Q: The target is the LPS-assembly lipoprotein LptE from Lentisphaerota, or possibly one domain of it: MKNIFAKSSFLLIASITFLFTGCGYHMGSLMHPQIKTIAIAPVTNNTMEYNLSAYMRQALSEEFCRDASLKVKSQEQADCILYCKVTKVKNTSTGMEDSTDNEITYRPAEWSIELTVEFTVVIPGRPEPLITTREVTQAATYQVMNDQVTARTNGLKQACRSVSEDVVEFTTEAW

The starting nanobody, numbered sequentially along its chain, is: QVQLQESGGGLVQPGGSLRLSCAASGTIVKKSDMGWYRQAPGKERELVASILTFDIKLYAESVEGRFTISRDNVKNTLYLQMNSLKPEDTAMYYCRDENRGSWGQGTQVTVSS

Computed backbone of the complex, before any changes:
């Protein structure tokens, strides 16, 4: 009885080994579980915002490191490559704070900055992308006190971080 | 409604070249991920080339270096330049809008040995 179980277990182990060596026919579908590294290609900026590609690349890199599911590598070393393009930036005033419900303190205007990106993830040498082109939109708020340029810049960086959280979440949870 | 019409197939000798076209309507080729597929008799349809909205071009290993995918945004047309053709490239070729899942009717490519 025990010898029969041991022989069956040995044959199962040998069969699994053979399947791994013989699985080249279906490597495309099996490659998803083995993707452990990602490269971030230079971010394309199709907007009028200065430095946005740099802010976006930094936010993506930080978020992949924070998530830790995929290790960031160079394009030559990574299992897959993220391509990201910033397509839209929209800046909207969120209204005045001196409504009847806010009587205690004077507040400067509050703004919302909305950022839209497209992204895709590809595996080098494969004709099908790992993630087809997707669009993500996120916003951040900021308040203008004395330095509108600095406040807006910080709001834009925060929007980049928010978009990057969605991009990384989609990239890591699609597996 | 998306409509895709392939053309440019035909009979060619090994080592020859063909250029396939896919005229699109109801979609904007520049704003979609597009692909070229082929299906040989008795075989499954396989993706041979893709072009993404970033103009990122992806190829199957069997055609890398021989085939080039491109598009003309003015004509709203997808292309597949096929060079150094081999008998194993013989198939019905289809274009596809990957975002909408729409297919063309196909064009036959035959490479006689």
């Amino acid at each position: 009885m025990k010898n029969i179980f041991a022989k069956s277990s040995f044959l199962l182990i040998a069969s699994i080994t053979f399947l791994f060596t013989g699985c080249g026919y279906h490597m495309g579908s099996l490659m998803h579980p083995q993707i452990k590294t990602i490269a971030i290609a230079p971010v394309t900026n199709n907007t009028m915002e200065y430095n946005l590609s740099a802010y976006m690349r930094q936010a993506l890199s930080e978020e992949f490191c924070r998530d830790a599911s995929l290790k960031v590598k160079s394009q030559e070393q990574a299992d897959c490559i993220l391509y990201c393009k910033v397509t839209k930036v929209k800046n909207t005033s969120t209204g005045m704070e001196d409504s009847t419900d806010n009587e205690i303190t004077y507040r400067p205007a509050e703004w919302s900055i909305e950022l839209t990106v497209e992204f895709t993830v590809v595996i080098p040498g494969r004709p099908e992308p790992l993630i087809t082109t997707r669009e993500v939109t996120q916003a951040a708020t900021y308040q203008v006190m004395n330095d509108q340029v600095t406040a807006r810049t910080n709001g834009l960086k925060q929007a980049c971080r928010s978009v990057s959280e969605d991009v990384v979440e989609f990239t890591t949870e699609a597996w | 409604q998306v409509q895709l019409q392939e053309s440019g197939g035909g009979l060619v000798q090994p080592g020859g070249s063909l250029r396939l076209s896919c005229a699109a309507s109801g979609t904007i080729v520049k704003k979609s991920d597009m692909g070229w597929y082929r299906q040989a008799p008795g075989k499954e349809r396989e993706l041979v080339a893709s072009i993404l909205t970033f103009d990122i071009k992806l190829y199957a290993e069997s055609v890398e270096g021989r085939f080039t995918i491109s598009r003309d945004n003015v004509k709203n047309t997808l292309y597949l330049q096929m060079n150094s053709l081999k008998p194993e490239d013989t198939a019905m070729y289809y274009c596809r809008d990957e975002n909408r899942g729409s297919w063309g009717q196909g064009t036959q490519v035959t490479v006689s040995s």

A: All structures and binding effects here come from computed predictions, not laboratory measurements.

Q: The binder's L52, in CDR2, packs against target T120 and P129. Does L52Y bring stronger binding than the starting design, our reference?

A: No, predicted binding weakens sharply, and no reliable pose emerges. Tyrosine's rigid ring may be too bulky for the space leucine occupies.

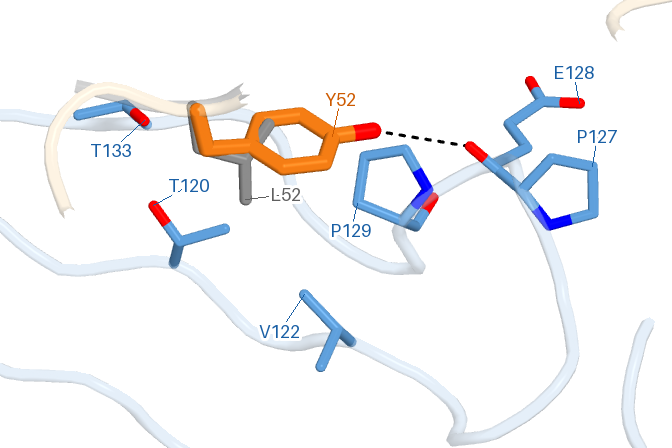
L52Y beside target T120 and P129, with the old side chain gray, the new one orange and target residues blue. Each close-up shows one of several predicted models, with close polar atoms joined by dashes; only those that persist from model to model count as bonds in the text.

Q: Binder I56 rests on target Y83, while N99, in CDR3, grazes target T133. How would I56V+N99H fare?

A: Likely on par with the reference, which stays. V56 still reaches Y83, and H99 hydrogen-bonds to the T133 backbone, but the pair brings no net gain.

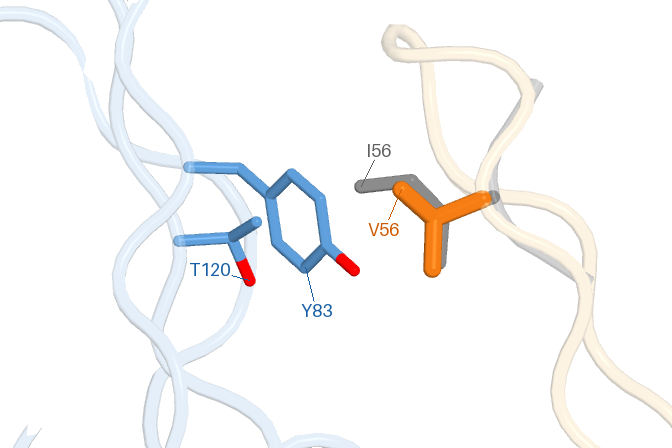
I56V with target Y83 and T120.

Q: Binder S50 hydrogen-bonds to the backbone of target P127, and L52 meets target T120 and P129. How does S50R+L52T stack up?

A: Roughly level in the prediction, so neither is kept. R50 trades the hydrogen bond for packing on P129, T52 only brushes target T133, and binder A60 leaves P127. Binder T53 gains hydrogen bonds to target E118 and the K85 backbone, perhaps offsetting those losses.

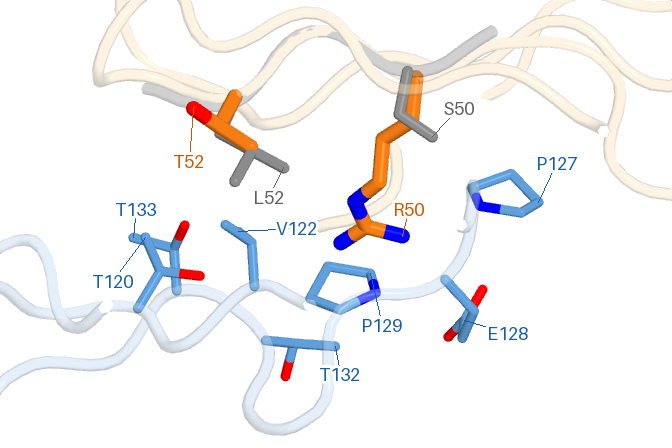
S50R+L52T near target T120, P127, P129 and T133.

Q: Compare S50K, replacing that same hydrogen-bonding serine, with the reference: which binds more tightly?

A: The reference, by a wide predicted margin. The mutant has no dependable pose. Losing the bond to target P127 may hurt, though arginine was tolerated here alongside L52T, so neither length nor charge alone explains it.

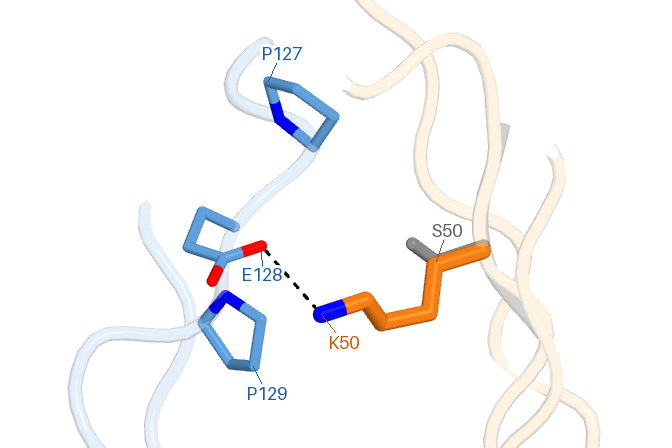
S50K beside target P127, E128 and P129.

Q: Binder L58 lies against target V122, P127 and P129, and Y59 skims target G125 to P127. Does L58D+Y59N strengthen binding?

A: No, modelled binding weakens. The nanobody takes a different pose, with D58 against the target's Y50 and N59 making no lasting contact. A charged aspartate probably suits the nonpolar valine and proline patch poorly, although Y59N could contribute.

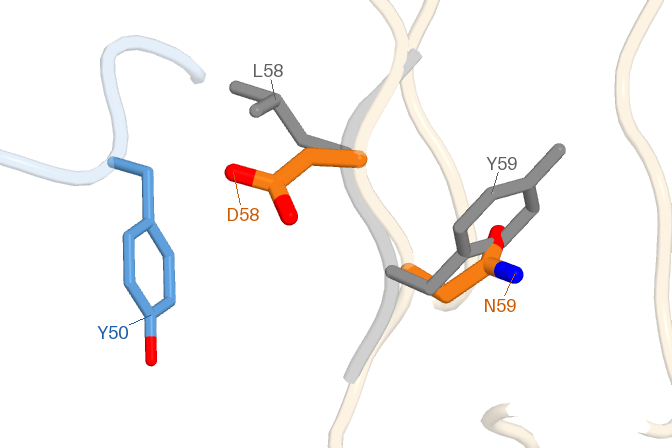
L58D+Y59N with target Y50, the old binder laid onto the new pose.

Q: Binder F54 covers target Y83 to K85 and E118 to T120, while L58 sits on that nonpolar patch. How would F54W+L58W fare?

A: Likely far worse than the reference. W54 keeps those contacts and adds target T133, while W58 hydrogen-bonds to the target's G125 backbone and packs on R126 and P127. Binder T53 bonds to T133 and I56 reaches target V122, but binder D33 loses both its hydrogen bonds to T133, and L47 leaves target E128. The large rings seem to gain contacts at the expense of the existing fit.

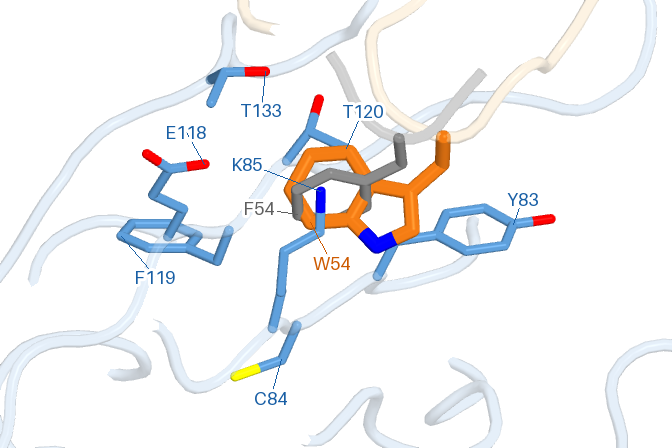
F54W among target Y83, K85, E118, T120 and T133.

Q: Binder T53 lightly touches target K85, E118 and T133, and L58 contacts target V122, P127 and P129. How does T53V+L58F stack up?

A: Far behind the reference in the prediction, with no trustworthy pose. Phenylalanine might crowd the proline-rich loop, but this pair cannot show which substitution is responsible.

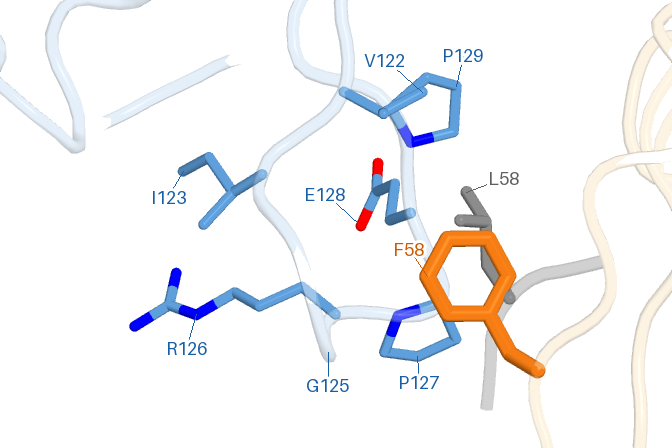
L58F near target V122, P127 and P129.

Q: Binder F54 spans the target strands carrying Y83 and E118, and I56 touches Y83. Which binds more tightly, F54L+I56V or the reference?

A: The mutant is predicted to, and it becomes the reference. L54 and V56 retain all their predecessors' contacts. Smaller nonpolar side chains may settle more easily against these strands, though neither substitution is tested alone.

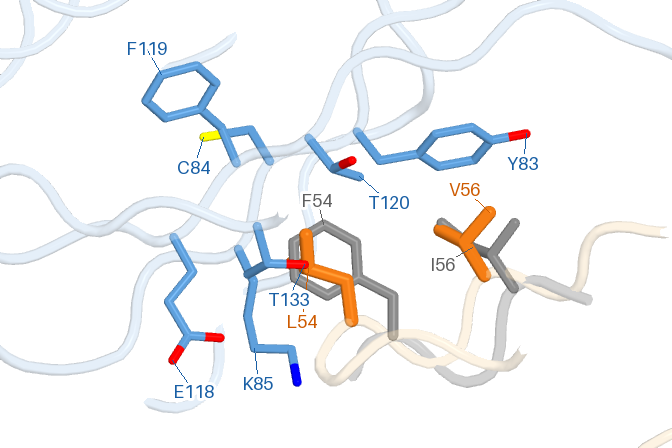
F54L+I56V against target Y83, K85, E118 and T120.

Q: Binder V56 now rests on target Y83, and L58 on target V122 and P127 to P129. Does V56I+L58F improve binding?

A: No, predicted binding falls steeply, leaving no reliable pose. Isoleucine was accommodated at 56 in the starting design, so suspicion falls on the ring at 58.

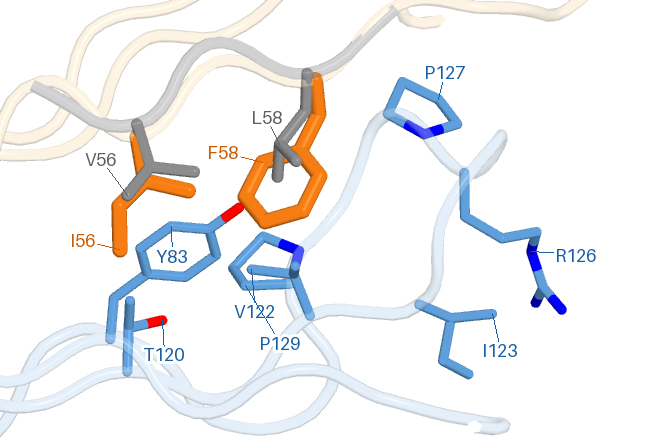
V56I+L58F laid onto the earlier pose, near target Y83, V122, P127 and P129.

Q: Binder T53 still only grazes target K85, E118 and T133. How would T53V fare alone?

A: Likely better than the reference, so it is carried forward. V53 packs against T133. Valine resembles threonine in shape, with a methyl replacing the hydroxyl, and probably makes a better nonpolar contact. This also points toward L58F as the problem in their earlier pairing, although the background differs.

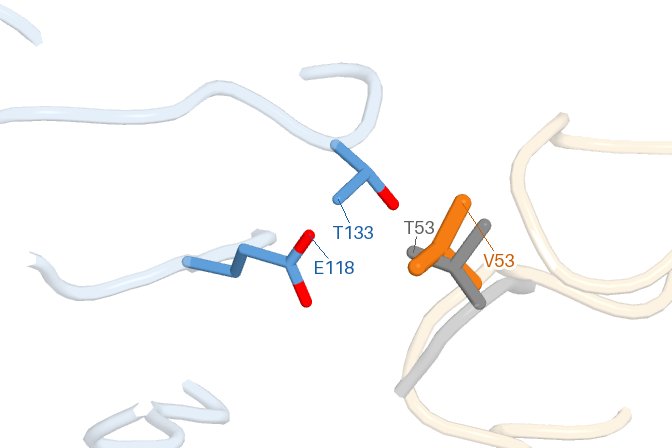
T53V with target E118 and T133.

Q: With binder V53 on target T133, and L58 on target V122, P127 and P129, how does V53A+L58Y stack up?

A: Far behind in the prediction, without a credible pose. Alanine may be too short to reach T133, and tyrosine puts another ring at 58. Either could be responsible.

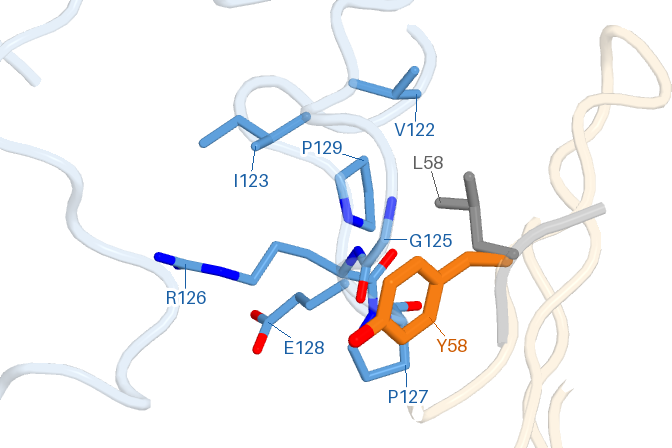
L58Y laid onto the earlier pose, beside target V122, P127 and P129.

Q: Binder V56 leans on target Y83. Compare V56M with the reference: which binds more tightly?

A: The reference is predicted to, by a long way, and the mutant finds no convincing pose. Valine and isoleucine both fit here, suggesting that a compact, branched side chain suits Y83 better than long, flexible methionine.

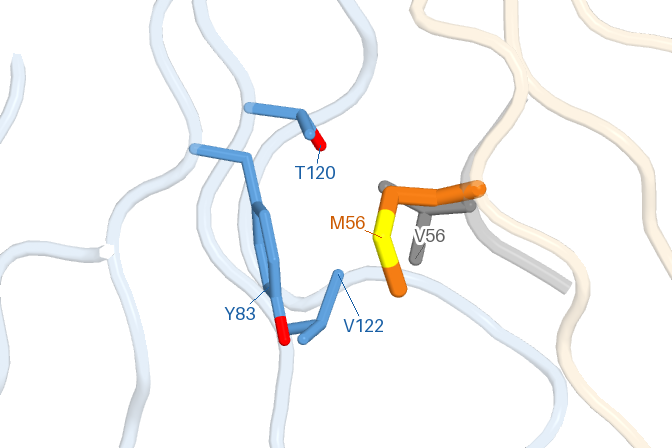
V56M near target Y83, T120 and V122.

Q: Binder L54 contacts target Y83, K85, E118 and F119. Does L54N bring stronger binding?

A: No, computed binding is much weaker, and the pose is uncertain. Asparagine is close to leucine in size but polar, so this site probably needs nonpolar packing, which can include the carbon stems of K85 and E118.

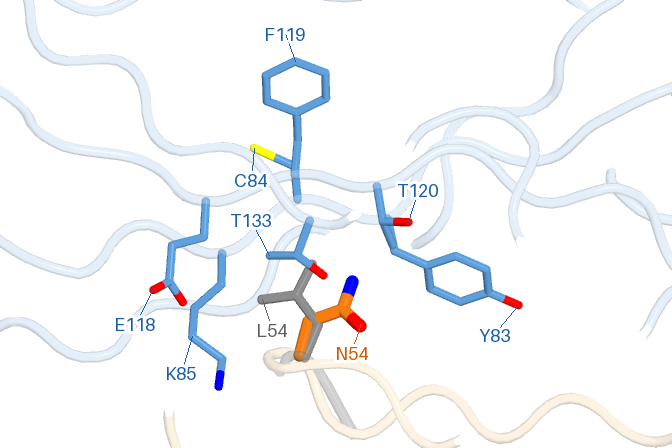
L54N laid onto the earlier pose, among target Y83, K85, E118 and F119.

Q: Binder L52 meets target T120 and P129, while L54 covers target Y83, K85, E118 and F119. How would L52A+L54Y fare?

A: Likely far worse than the reference, with no dependable pose. Alanine could leave a gap, and tyrosine adds a hydroxyl that the tolerated phenylalanine lacked, but their effects cannot be separated.

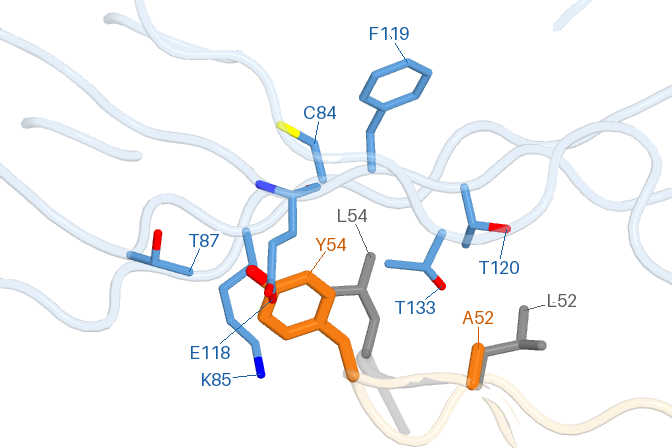
L52A+L54Y laid onto the earlier pose, near target K85, E118 and T120.

Q: Starting from those same two leucines and their contacts, how does L52M+L54S stack up?

A: Far behind in the prediction, again without a reliable pose. Small, polar serine probably gives up the packing at 54, consistent with the asparagine result. Methionine's share is unknown.

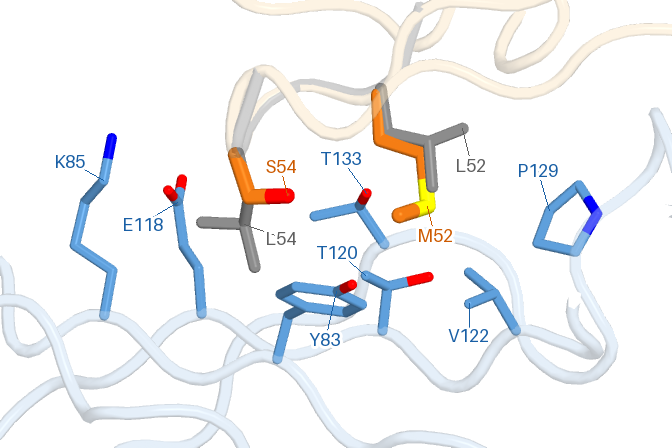
L52M+L54S laid onto the earlier pose, near target Y83, E118, T120 and P129.

Q: In the current reference, neither binder K30, in CDR1, nor N99 makes lasting contact with the target. Which binds more tightly, K30S+N99H or the reference?

A: The mutant, according to the prediction, so both substitutions are kept. H99 hydrogen-bonds to the backbone of target T133, binder L54 picks up target C84, and S30 stays clear of the target. The hydrogen bond plausibly helps, but it also appeared in I56V+N99H with no net gain, so histidine cannot take sole credit.

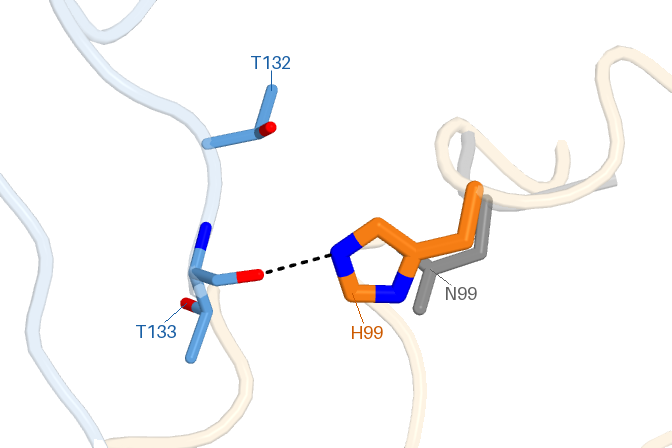
N99H beside target T132 and T133.

Q: Which design is best overall?

A: The one carrying K30S+T53V+F54L+I56V+N99H, which has a confidently modelled interface and is predicted to bind far better than the start: QVQLQESGGGLVQPGGSLRLSCAASGTIVSKSDMGWYRQAPGKERELVASILVLDVKLYAESVEGRFTISRDNVKNTLYLQMNSLKPEDTAMYYCRDEHRGSWGQGTQVTVSS

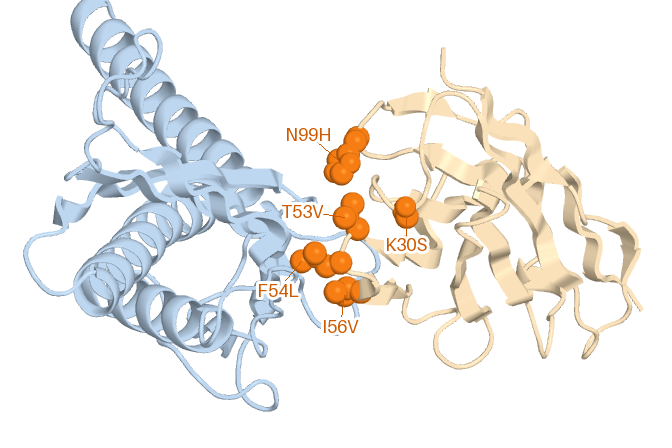
The final complex, with the target pale blue, the binder pale orange and side chains that differ from the start as orange spheres.

Q: What does this target want from a binder?

A: The predictions favor modestly sized nonpolar side chains along CDR2: leucine at 52 against target T120 and P129, valine at 53 against T133, leucine at 54 across the strands bearing Y83 and E118, valine at 56 on Y83, and leucine at 58 on V122, P127 and P129. The binder's framework supports these, with L47 on target P127 and E128, and A60 on P127.

Hydrogen bonds complete the favored interface: binder S50 to the target's P127 backbone, D33 to both the side chain and backbone of target T133, and H99 to that same backbone.

The predictions argue against lysine at 50, tyrosine at 52, asparagine at 54 and methionine at 56, each costly alone. Every mutant replacing L58 with a ring or a charge also fares worse, though each carries a second substitution. Overall, close fit appears to matter more here than extra bulk or added contacts.